Interviewer: The target is the GroES protein of vascular plants: MASIASRFTPLLDRVLVEKLVPPAKSVGGVLLPETQKHINAGTVVAVGQGVYNTDGEIVPNLCKVGDKVLLPDWGGVEIKLEDKSYEVFRDKSILAIMSDFE

The starting minibinder is: SEVFRFSKALRVELRQLAPKMFELIFRDGKSRLAVTVRARSSRFRDRMRRFLRRLQRQPGLSDAEVIYRILRAIQRNAQQ

Folding the sequences together gives this model.
Amino acid sequence: MASIASRFTPLLDRVLVEKLVPPAKSVGGVLLPETQKHINAGTVVAVGQGVYNTDGEIVPNLCKVGDKVLLPDWGGVEIKLEDKSYEVFRDKSILAIMSDFE
Amino acid sequence: SEVFRFSKALRVELRQLAPKMFELIFRDGKSRLAVTVRARSSRFRDRMRRFLRRLQRQPGLSDAEVIYRILRAIQRNAQQ
Repeated sequence: MASIASRFTPLLDRVLVEKLVPPAKSVGGVLLPETQKHINAGTVVAVGQGVYNTDGEIVPNLCKVGDKVLLPDWGGVEIKLEDKSYEVFRDKSILAIMSDFE
Repeated sequence: SEVFRFSKALRVELRQLAPKMFELIFRDGKSRLAVTVRARSSRFRDRMRRFLRRLQRQPGLSDAEVIYRILRAIQRNAQQ
């Protein structure tokens, strides 16, 4: 039961996101302020294949498994599974992808 | 691209990758975080630039608070 990706396959342009794991670190491990820190973010754990264009071809989603993403404050479908909180979003609704570099 | 300095340690670079695709690069010494933004309109650049300039002028903010406010601004402005 360790991989939700083998048990849950989002359709088309849907992506499954595991919600933020506190404390969130950005830029060299700097922590967000606790009192005002609710940022809707998470890690992509499964992605659909994409959407069909007018020619019937699949246009892949932008998000990839493992991406850290910034989410809108609303519009996701919440799923709780095995004590973890997940949400399903459309790929187009995901606002940003965050990448660490060394 | 344009670079905004917030402290001795924290710098943020704003880059445009495509008409509606942007990147904010947060630098803290040798570490960096890149945030790739899919914006609803190209006006994201000017709105973010204006926000970042205003934020630079605010005294007393920790680097963590600056980063939080920038992430919130991305959330607001990416959908406009």

All structures and binding effects here are computed, not measured, and could be mistaken.

Should I expect I74K, in the binder's second helix, to boost binding? Ile74 rests against target Leu70.

Designer: No, expect a steep decline. No reliable bound structure emerges. The likely cause is a charge placed where a hydrophobic side chain meets the target's leucine. The starting design remains the baseline.

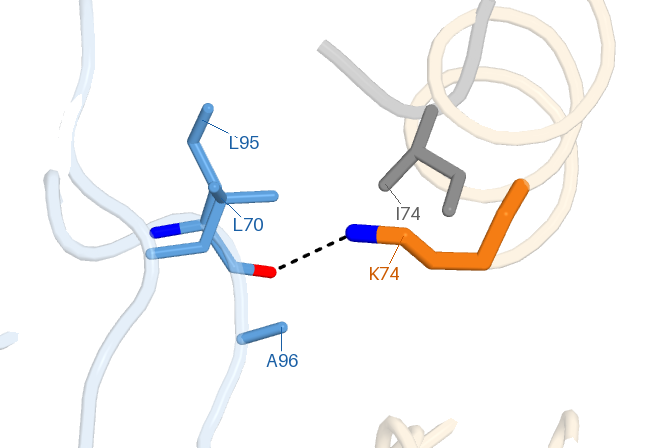
I74K near target Leu70, Leu95 and Ala96, with the old side chain gray, the new one orange and target residues blue. The close-ups each come from a single predicted structure, whose polar contacts are dashed; only those that persist from model to model count as bonds in the text.

Interviewer: Say what A34Q with I67N does to the interaction. Ala34, on binder strand 4, pairs backbones with target Ser99 and touches Phe101. Ile67, on binder helix 2, touches target Val30 and Leu32.

Designer: The pair is predicted to tighten it, and becomes the baseline. Gln34 keeps alanine's contacts. Asn67 gives up target Leu32, keeps Val30 and hydrogen-bonds to the Leu31 backbone, while binder Ala78 gains target Leu95. An amide may suit that loop's available backbone, though this variant cannot separate the changes.

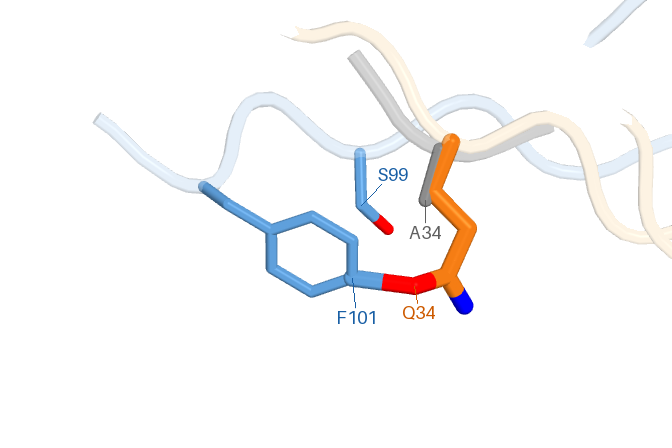
A34Q with target Ser99 and Phe101.

Interviewer: Would you expect I25K to help this binder engage the target? Ile25, on strand 3, has no lasting target contact.

Designer: Yes, it should help, and it carries forward into the baseline. Binder Lys25 and Arg27 now both meet target Phe101, and binder Ser31 hydrogen-bonds to the backbone of target Gly29. Lysine can plausibly lay its long stem against the ring while its charge stays in water.

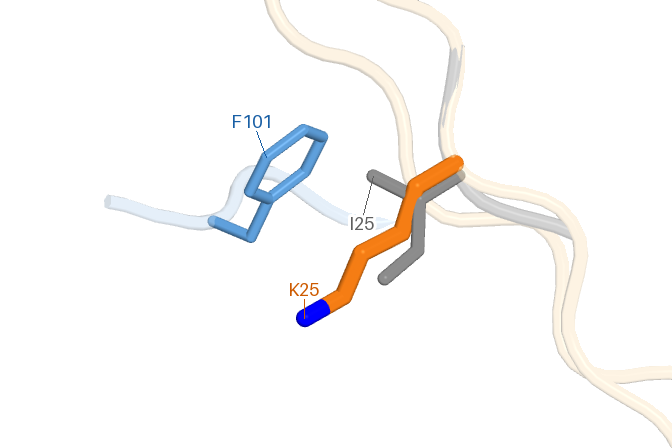
I25K with target Phe101.

Interviewer: Should I expect a boost from Q34R with Q75K? Gln34 meets target Ser99 and Phe101. Gln75, on binder helix 2, hydrogen-bonds to the backbones of target Asn40 and Leu71 and touches Leu70 and Leu95.

Designer: No, expect no change, so the baseline stays. Arg34 adds a hydrogen bond to the target's Asp100 backbone. Lys75 gains a salt bridge to target Asp73 but loses Asn40 and Leu70, and binder Ile74 also leaves Leu70. Gains and losses may cancel.

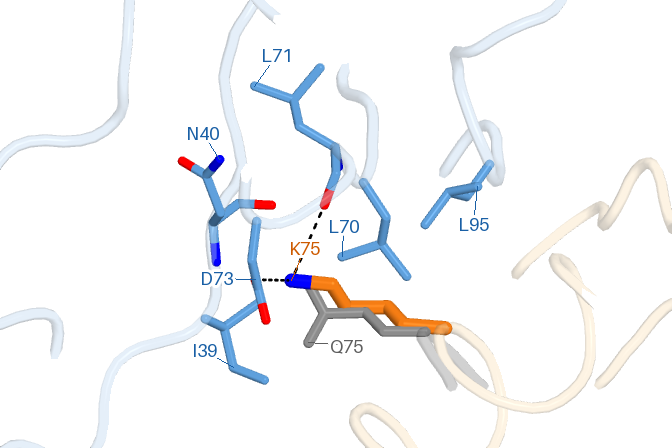
Q75K with target Asn40, Leu70, Leu71, Asp73 and Leu95.

Interviewer: What do R27W and R32Y do to the interaction? These arginines, on binder strands 3 and 4, both lean on target Phe101.

Designer: They loosen it in the prediction, and neither is kept. Tyr32 still touches target Phe101 and pairs with its backbone, but Trp27 finds no stable partner. Binder Lys25 and Ser31 lose their contacts too, which may outweigh the new bond.

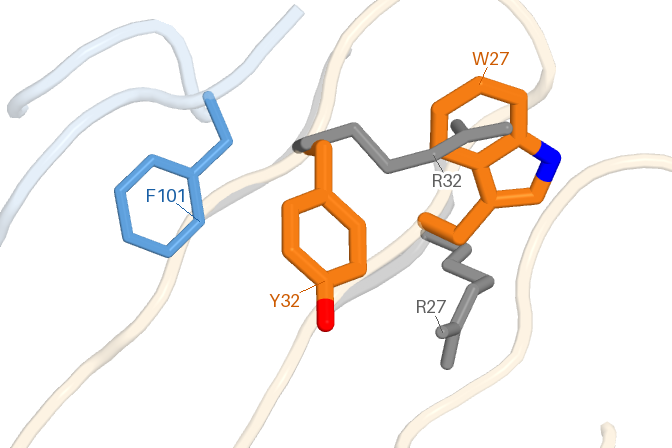
R32Y and R27W with target Phe101.

Interviewer: Would D28G help engagement? Asp28, on binder strand 3, only grazes target Val30 and Leu31.

Designer: No, it should hinder engagement severely, and it is dropped. The binder can no longer be placed with confidence. Such faint contacts don't explain that; perhaps glycine's flexibility destabilizes the strand.

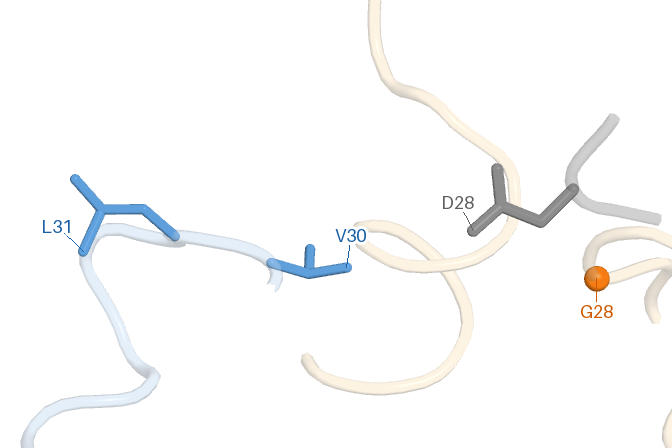
D28G with target Val30 and Leu31.

Interviewer: Should I expect E23R to boost binding? Glu23, also on binder strand 3, has no regular partner on the target.

Designer: No, expect much the same binding, and the baseline stands. Arg23 finds no partner either, so the charge reversal is probably too remote to matter.

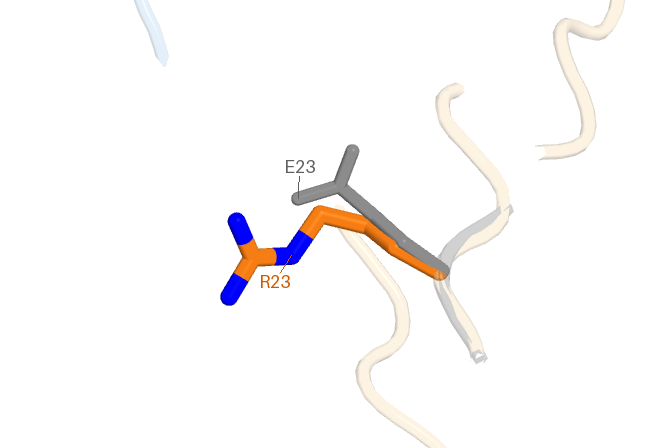
E23R, with no target residue near enough to draw.

Interviewer: Say what R32W does by itself. Binder Arg32 lies against target Phe101.

Designer: It is predicted to loosen the interaction and is set aside. Trp32 reaches target Phe101 and Glu102, but binder Arg27 and Ser31 lose their contacts, and binder Glu65 loses its salt bridge to target Lys37. As with tyrosine, a ring here may disturb how the neighbors meet the target.

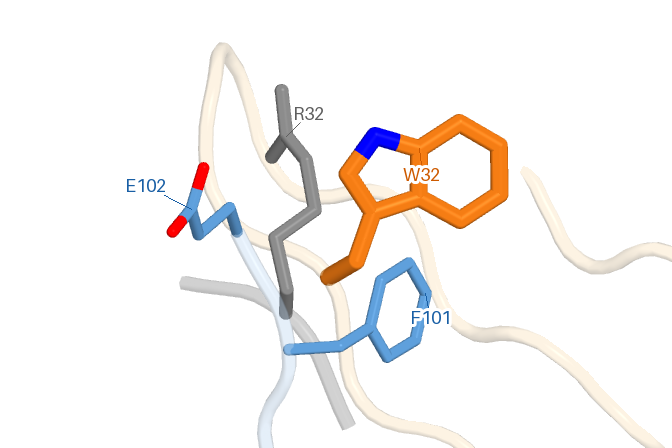
R32W with target Phe101 and Glu102.

Interviewer: Would you expect Q75M to help? It replaces the binder glutamine that bonds to target Asn40 and Leu71 and touches Leu70 and Leu95.

Designer: No, predicted engagement seems unaffected, so Gln75 stays. Met75 touches target Ile39 and Leu95 without those hydrogen bonds. Binder Val35 loses target Met98, and binder Ile74 loses target Leu70. Hydrophobic contact may compensate in this partly polar, partly greasy spot.

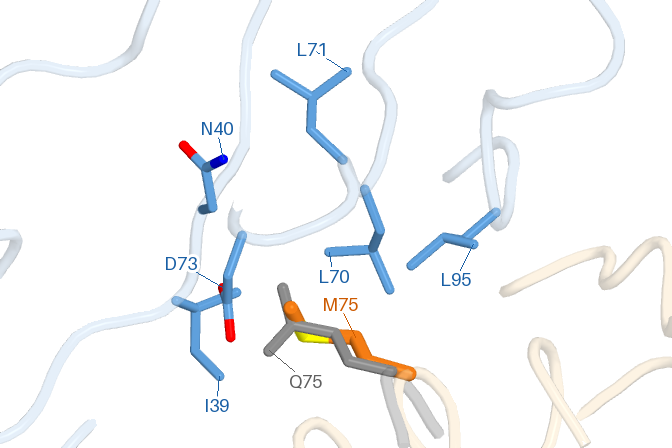
Q75M with target Ile39, Asn40, Leu70, Leu71 and Leu95.

Interviewer: Should S31R boost binding? Ser31, on binder strand 4, hydrogen-bonds to the backbone of target Gly29.

Designer: No, expect no change, and the baseline is retained. Arg31 trades that bond for contact with target Leu31, while binder Leu71 picks up target Val27. It looks like an even exchange along the same loop.

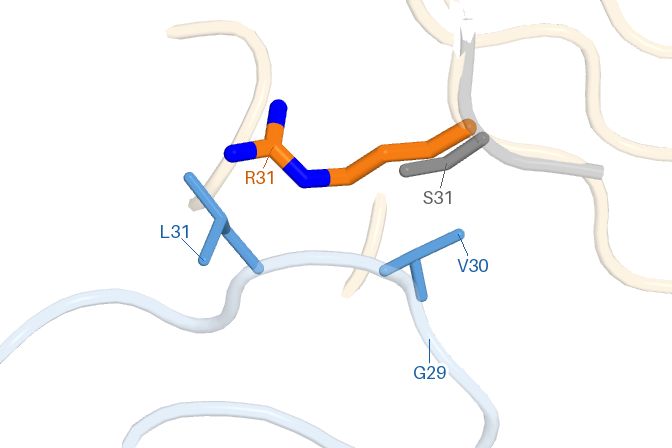
S31R with target Gly29, Val30 and Leu31.

Interviewer: What does K25F with V37M do to the interaction? Lys25 touches target Phe101, and Val37, on binder strand 4, just brushes target Leu95 and Ala96.

Designer: The modelled interaction loosens greatly, and both are dropped. Phe25 keeps target Phe101 and Met37 presses against Ala96, but binder Arg38 loses its backbone pairing with target Leu95. The longer methionine might pry the strands apart, though neither change is isolated.

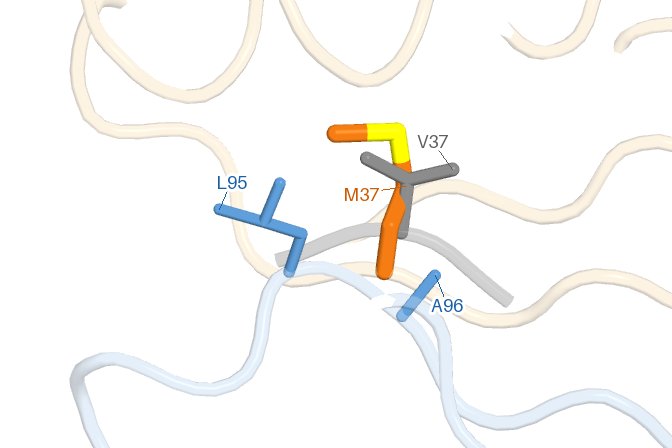
V37M with target Leu95 and Ala96.

Interviewer: Would K25S with L33W help engagement? Lys25 meets target Phe101, while Leu33, on binder strand 4, nestles among target Gly28, Val30 and Met98.

Designer: No, the pair is expected to hinder it, so the baseline holds. Ser25 loses target Phe101, as do binder Arg27 and Arg32, and binder Ser31 loses its hydrogen bond. Trp33 keeps target Val30 but swaps Gly28 and Met98 for Asp100. Serine may be too short, tryptophan too bulky, or both.

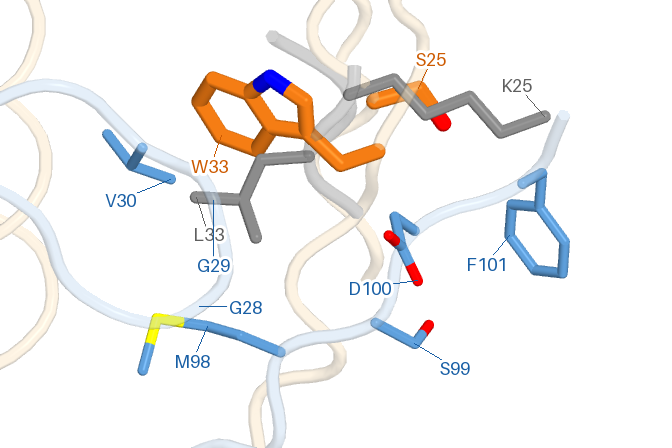
L33W and K25S with target Gly28, Val30, Met98, Asp100 and Phe101.

Interviewer: Should I expect a boost from D28F with Q34R? Binder Asp28 skims target Val30 and Leu31, and binder Gln34 meets target Ser99 and Phe101.

Designer: No, expect no change, and neither carries forward. Phe28 makes fuller contact with target Val30 and Leu31, Arg34 again bonds to the target's Asp100 backbone, and binder Ser31 settles against target Gly29. Tolerance of phenylalanine suggests that glycine's problem is flexibility more than lost charge.

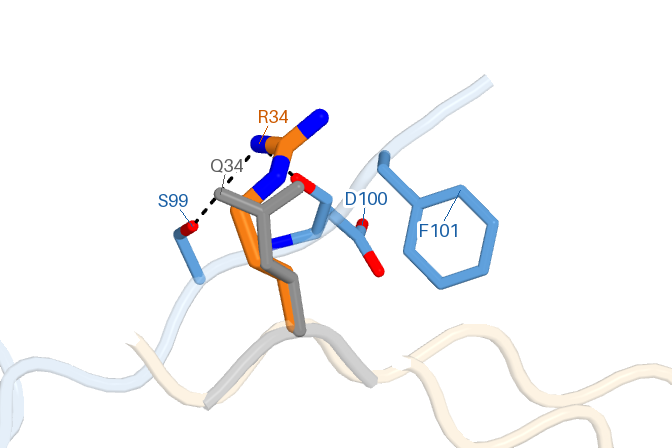
Q34R with target Ser99, Asp100 and Phe101.

Interviewer: Say what R72F does. Arg72, on binder helix 2, lies along target Ile39 and forms a salt bridge with Asp73.

Designer: It is predicted to loosen the interaction drastically, so Arg72 stays. There is no dependable bound arrangement to inspect. Phenylalanine cannot pair with the target's aspartate, which probably contributes.

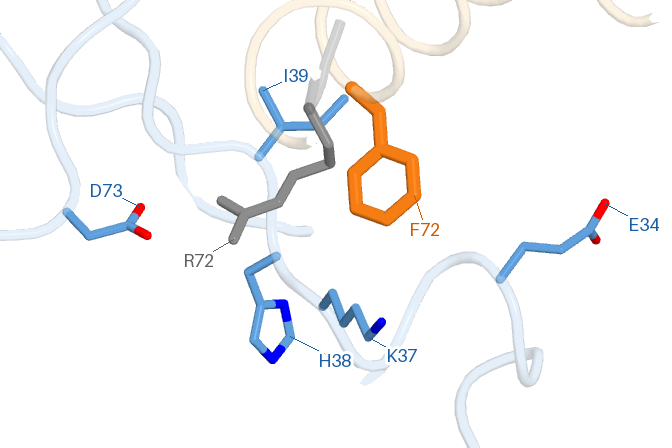
R72F with target Lys37, Ile39 and Asp73.

Interviewer: Would A9R with Q34A help? Ala9, in a binder loop, has no persistent target contact, and binder Gln34 meets target Ser99 and Phe101.

Designer: No, computed engagement seems unaffected, and the baseline stays. Arg9 finds no partner, and Ala34 keeps both contacts. Binder Phe26 and Asp28 gain target Val30, with Asp28 also bonding to the target's Leu31 backbone. Glutamine looks dispensable, which points toward Asn67 as the source of the earlier paired gain.

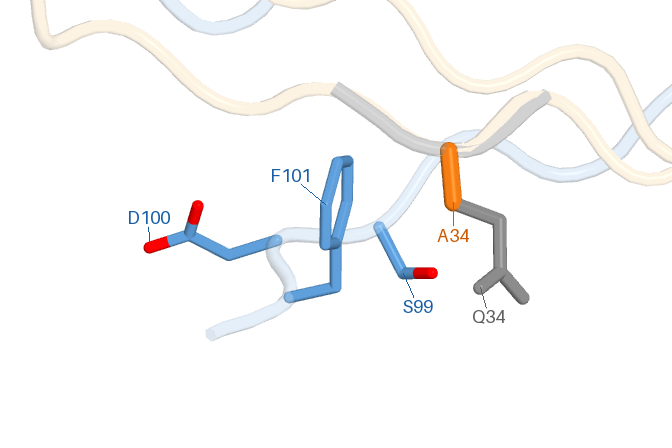
Q34A with target Ser99, Asp100 and Phe101.

Interviewer: Should I expect Q34Y with N67W to boost binding? Gln34 has those same partners, and binder Asn67 touches target Val30 and bonds to the Leu31 backbone.

Designer: No, expect a large decline; neither is kept. Tyr34 preserves its contacts, but Trp67 has no consistent hold on the target. Binder Lys25, Arg27 and Ser31 lose their contacts, although binder Leu33, Arg38 and Gln75 gain some with target Ser99, Asp91 and Asp73, respectively. Tryptophan may fit the loop poorly, but tyrosine could contribute.

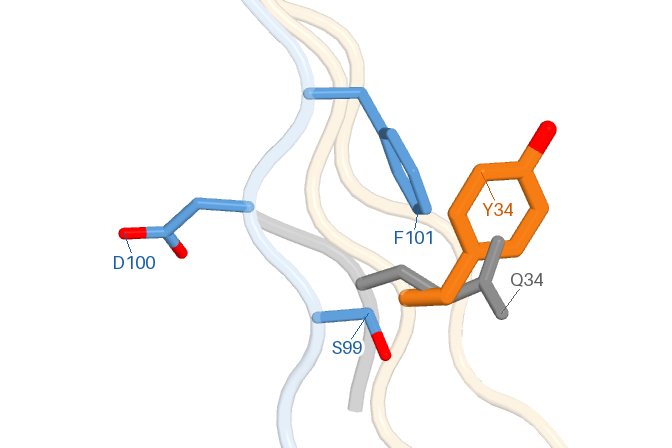
Q34Y with target Ser99, Asp100 and Phe101.

Interviewer: What do R27M and N67M do to the interaction? Binder Arg27 touches target Phe101, and binder Asn67 holds target Val30 and Leu31.

Designer: They are predicted to loosen it, leaving the baseline in place. Met27 keeps target Phe101 and Met67 keeps target Val30, but the bond to Leu31 disappears. Methionine's side chain cannot donate that hydrogen bond, a plausible cause, though losing Arg27 may also matter.

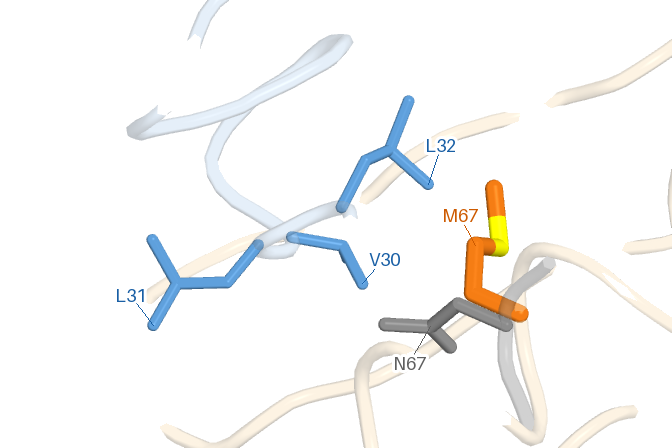
N67M with target Val30, Leu31 and Leu32.

Interviewer: Which design comes out best overall?

Designer: The one carrying I25K, A34Q and I67N, which has a confidently modelled interface and is predicted to bind far better than the start: SEVFRFSKALRVELRQLAPKMFELKFRDGKSRLQVTVRARSSRFRDRMRRFLRRLQRQPGLSDAEVNYRILRAIQRNAQQ

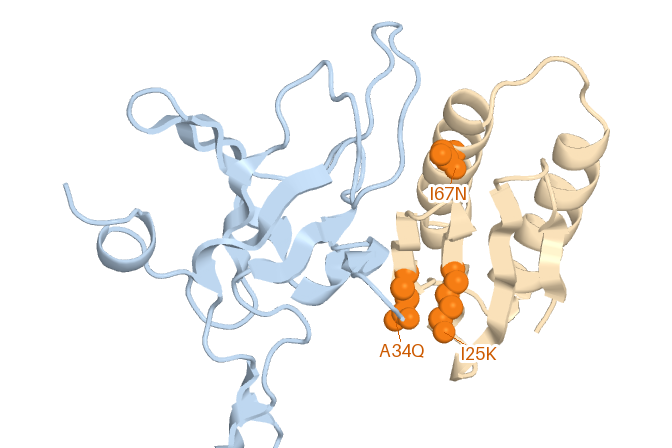
The whole final complex, with the target pale blue, the binder pale orange and side chains that differ from the start as orange spheres.

Interviewer: What does this target want from a binder?

Designer: The predictions favor a strand that pairs with the target's Leu95 to Ser99 stretch through the backbones of binder positions 34, 36 and 38, with Arg38 also forming a salt bridge to target Asp91. Beside it, they favor long, flexible side chains around target Phe101, supplied by binder Lys25, Arg27 and Arg32.

On binder helix 2, they favor a small hydrogen-bonding residue, Asn67, at the target's Leu31 backbone, a positive Arg72 opposite target Asp73, and a hydrophobic Ile74 against target Leu70. Binder positions 31, 34 and 75 tolerate some variety, though new contacts there bring no predicted gain.

They disfavor lysine at binder position 74, phenylalanine at 72, glycine at 28 and tryptophan at 32. Extra bulk at 33, 37 and 67 also looks unfavorable, though that evidence comes from paired changes.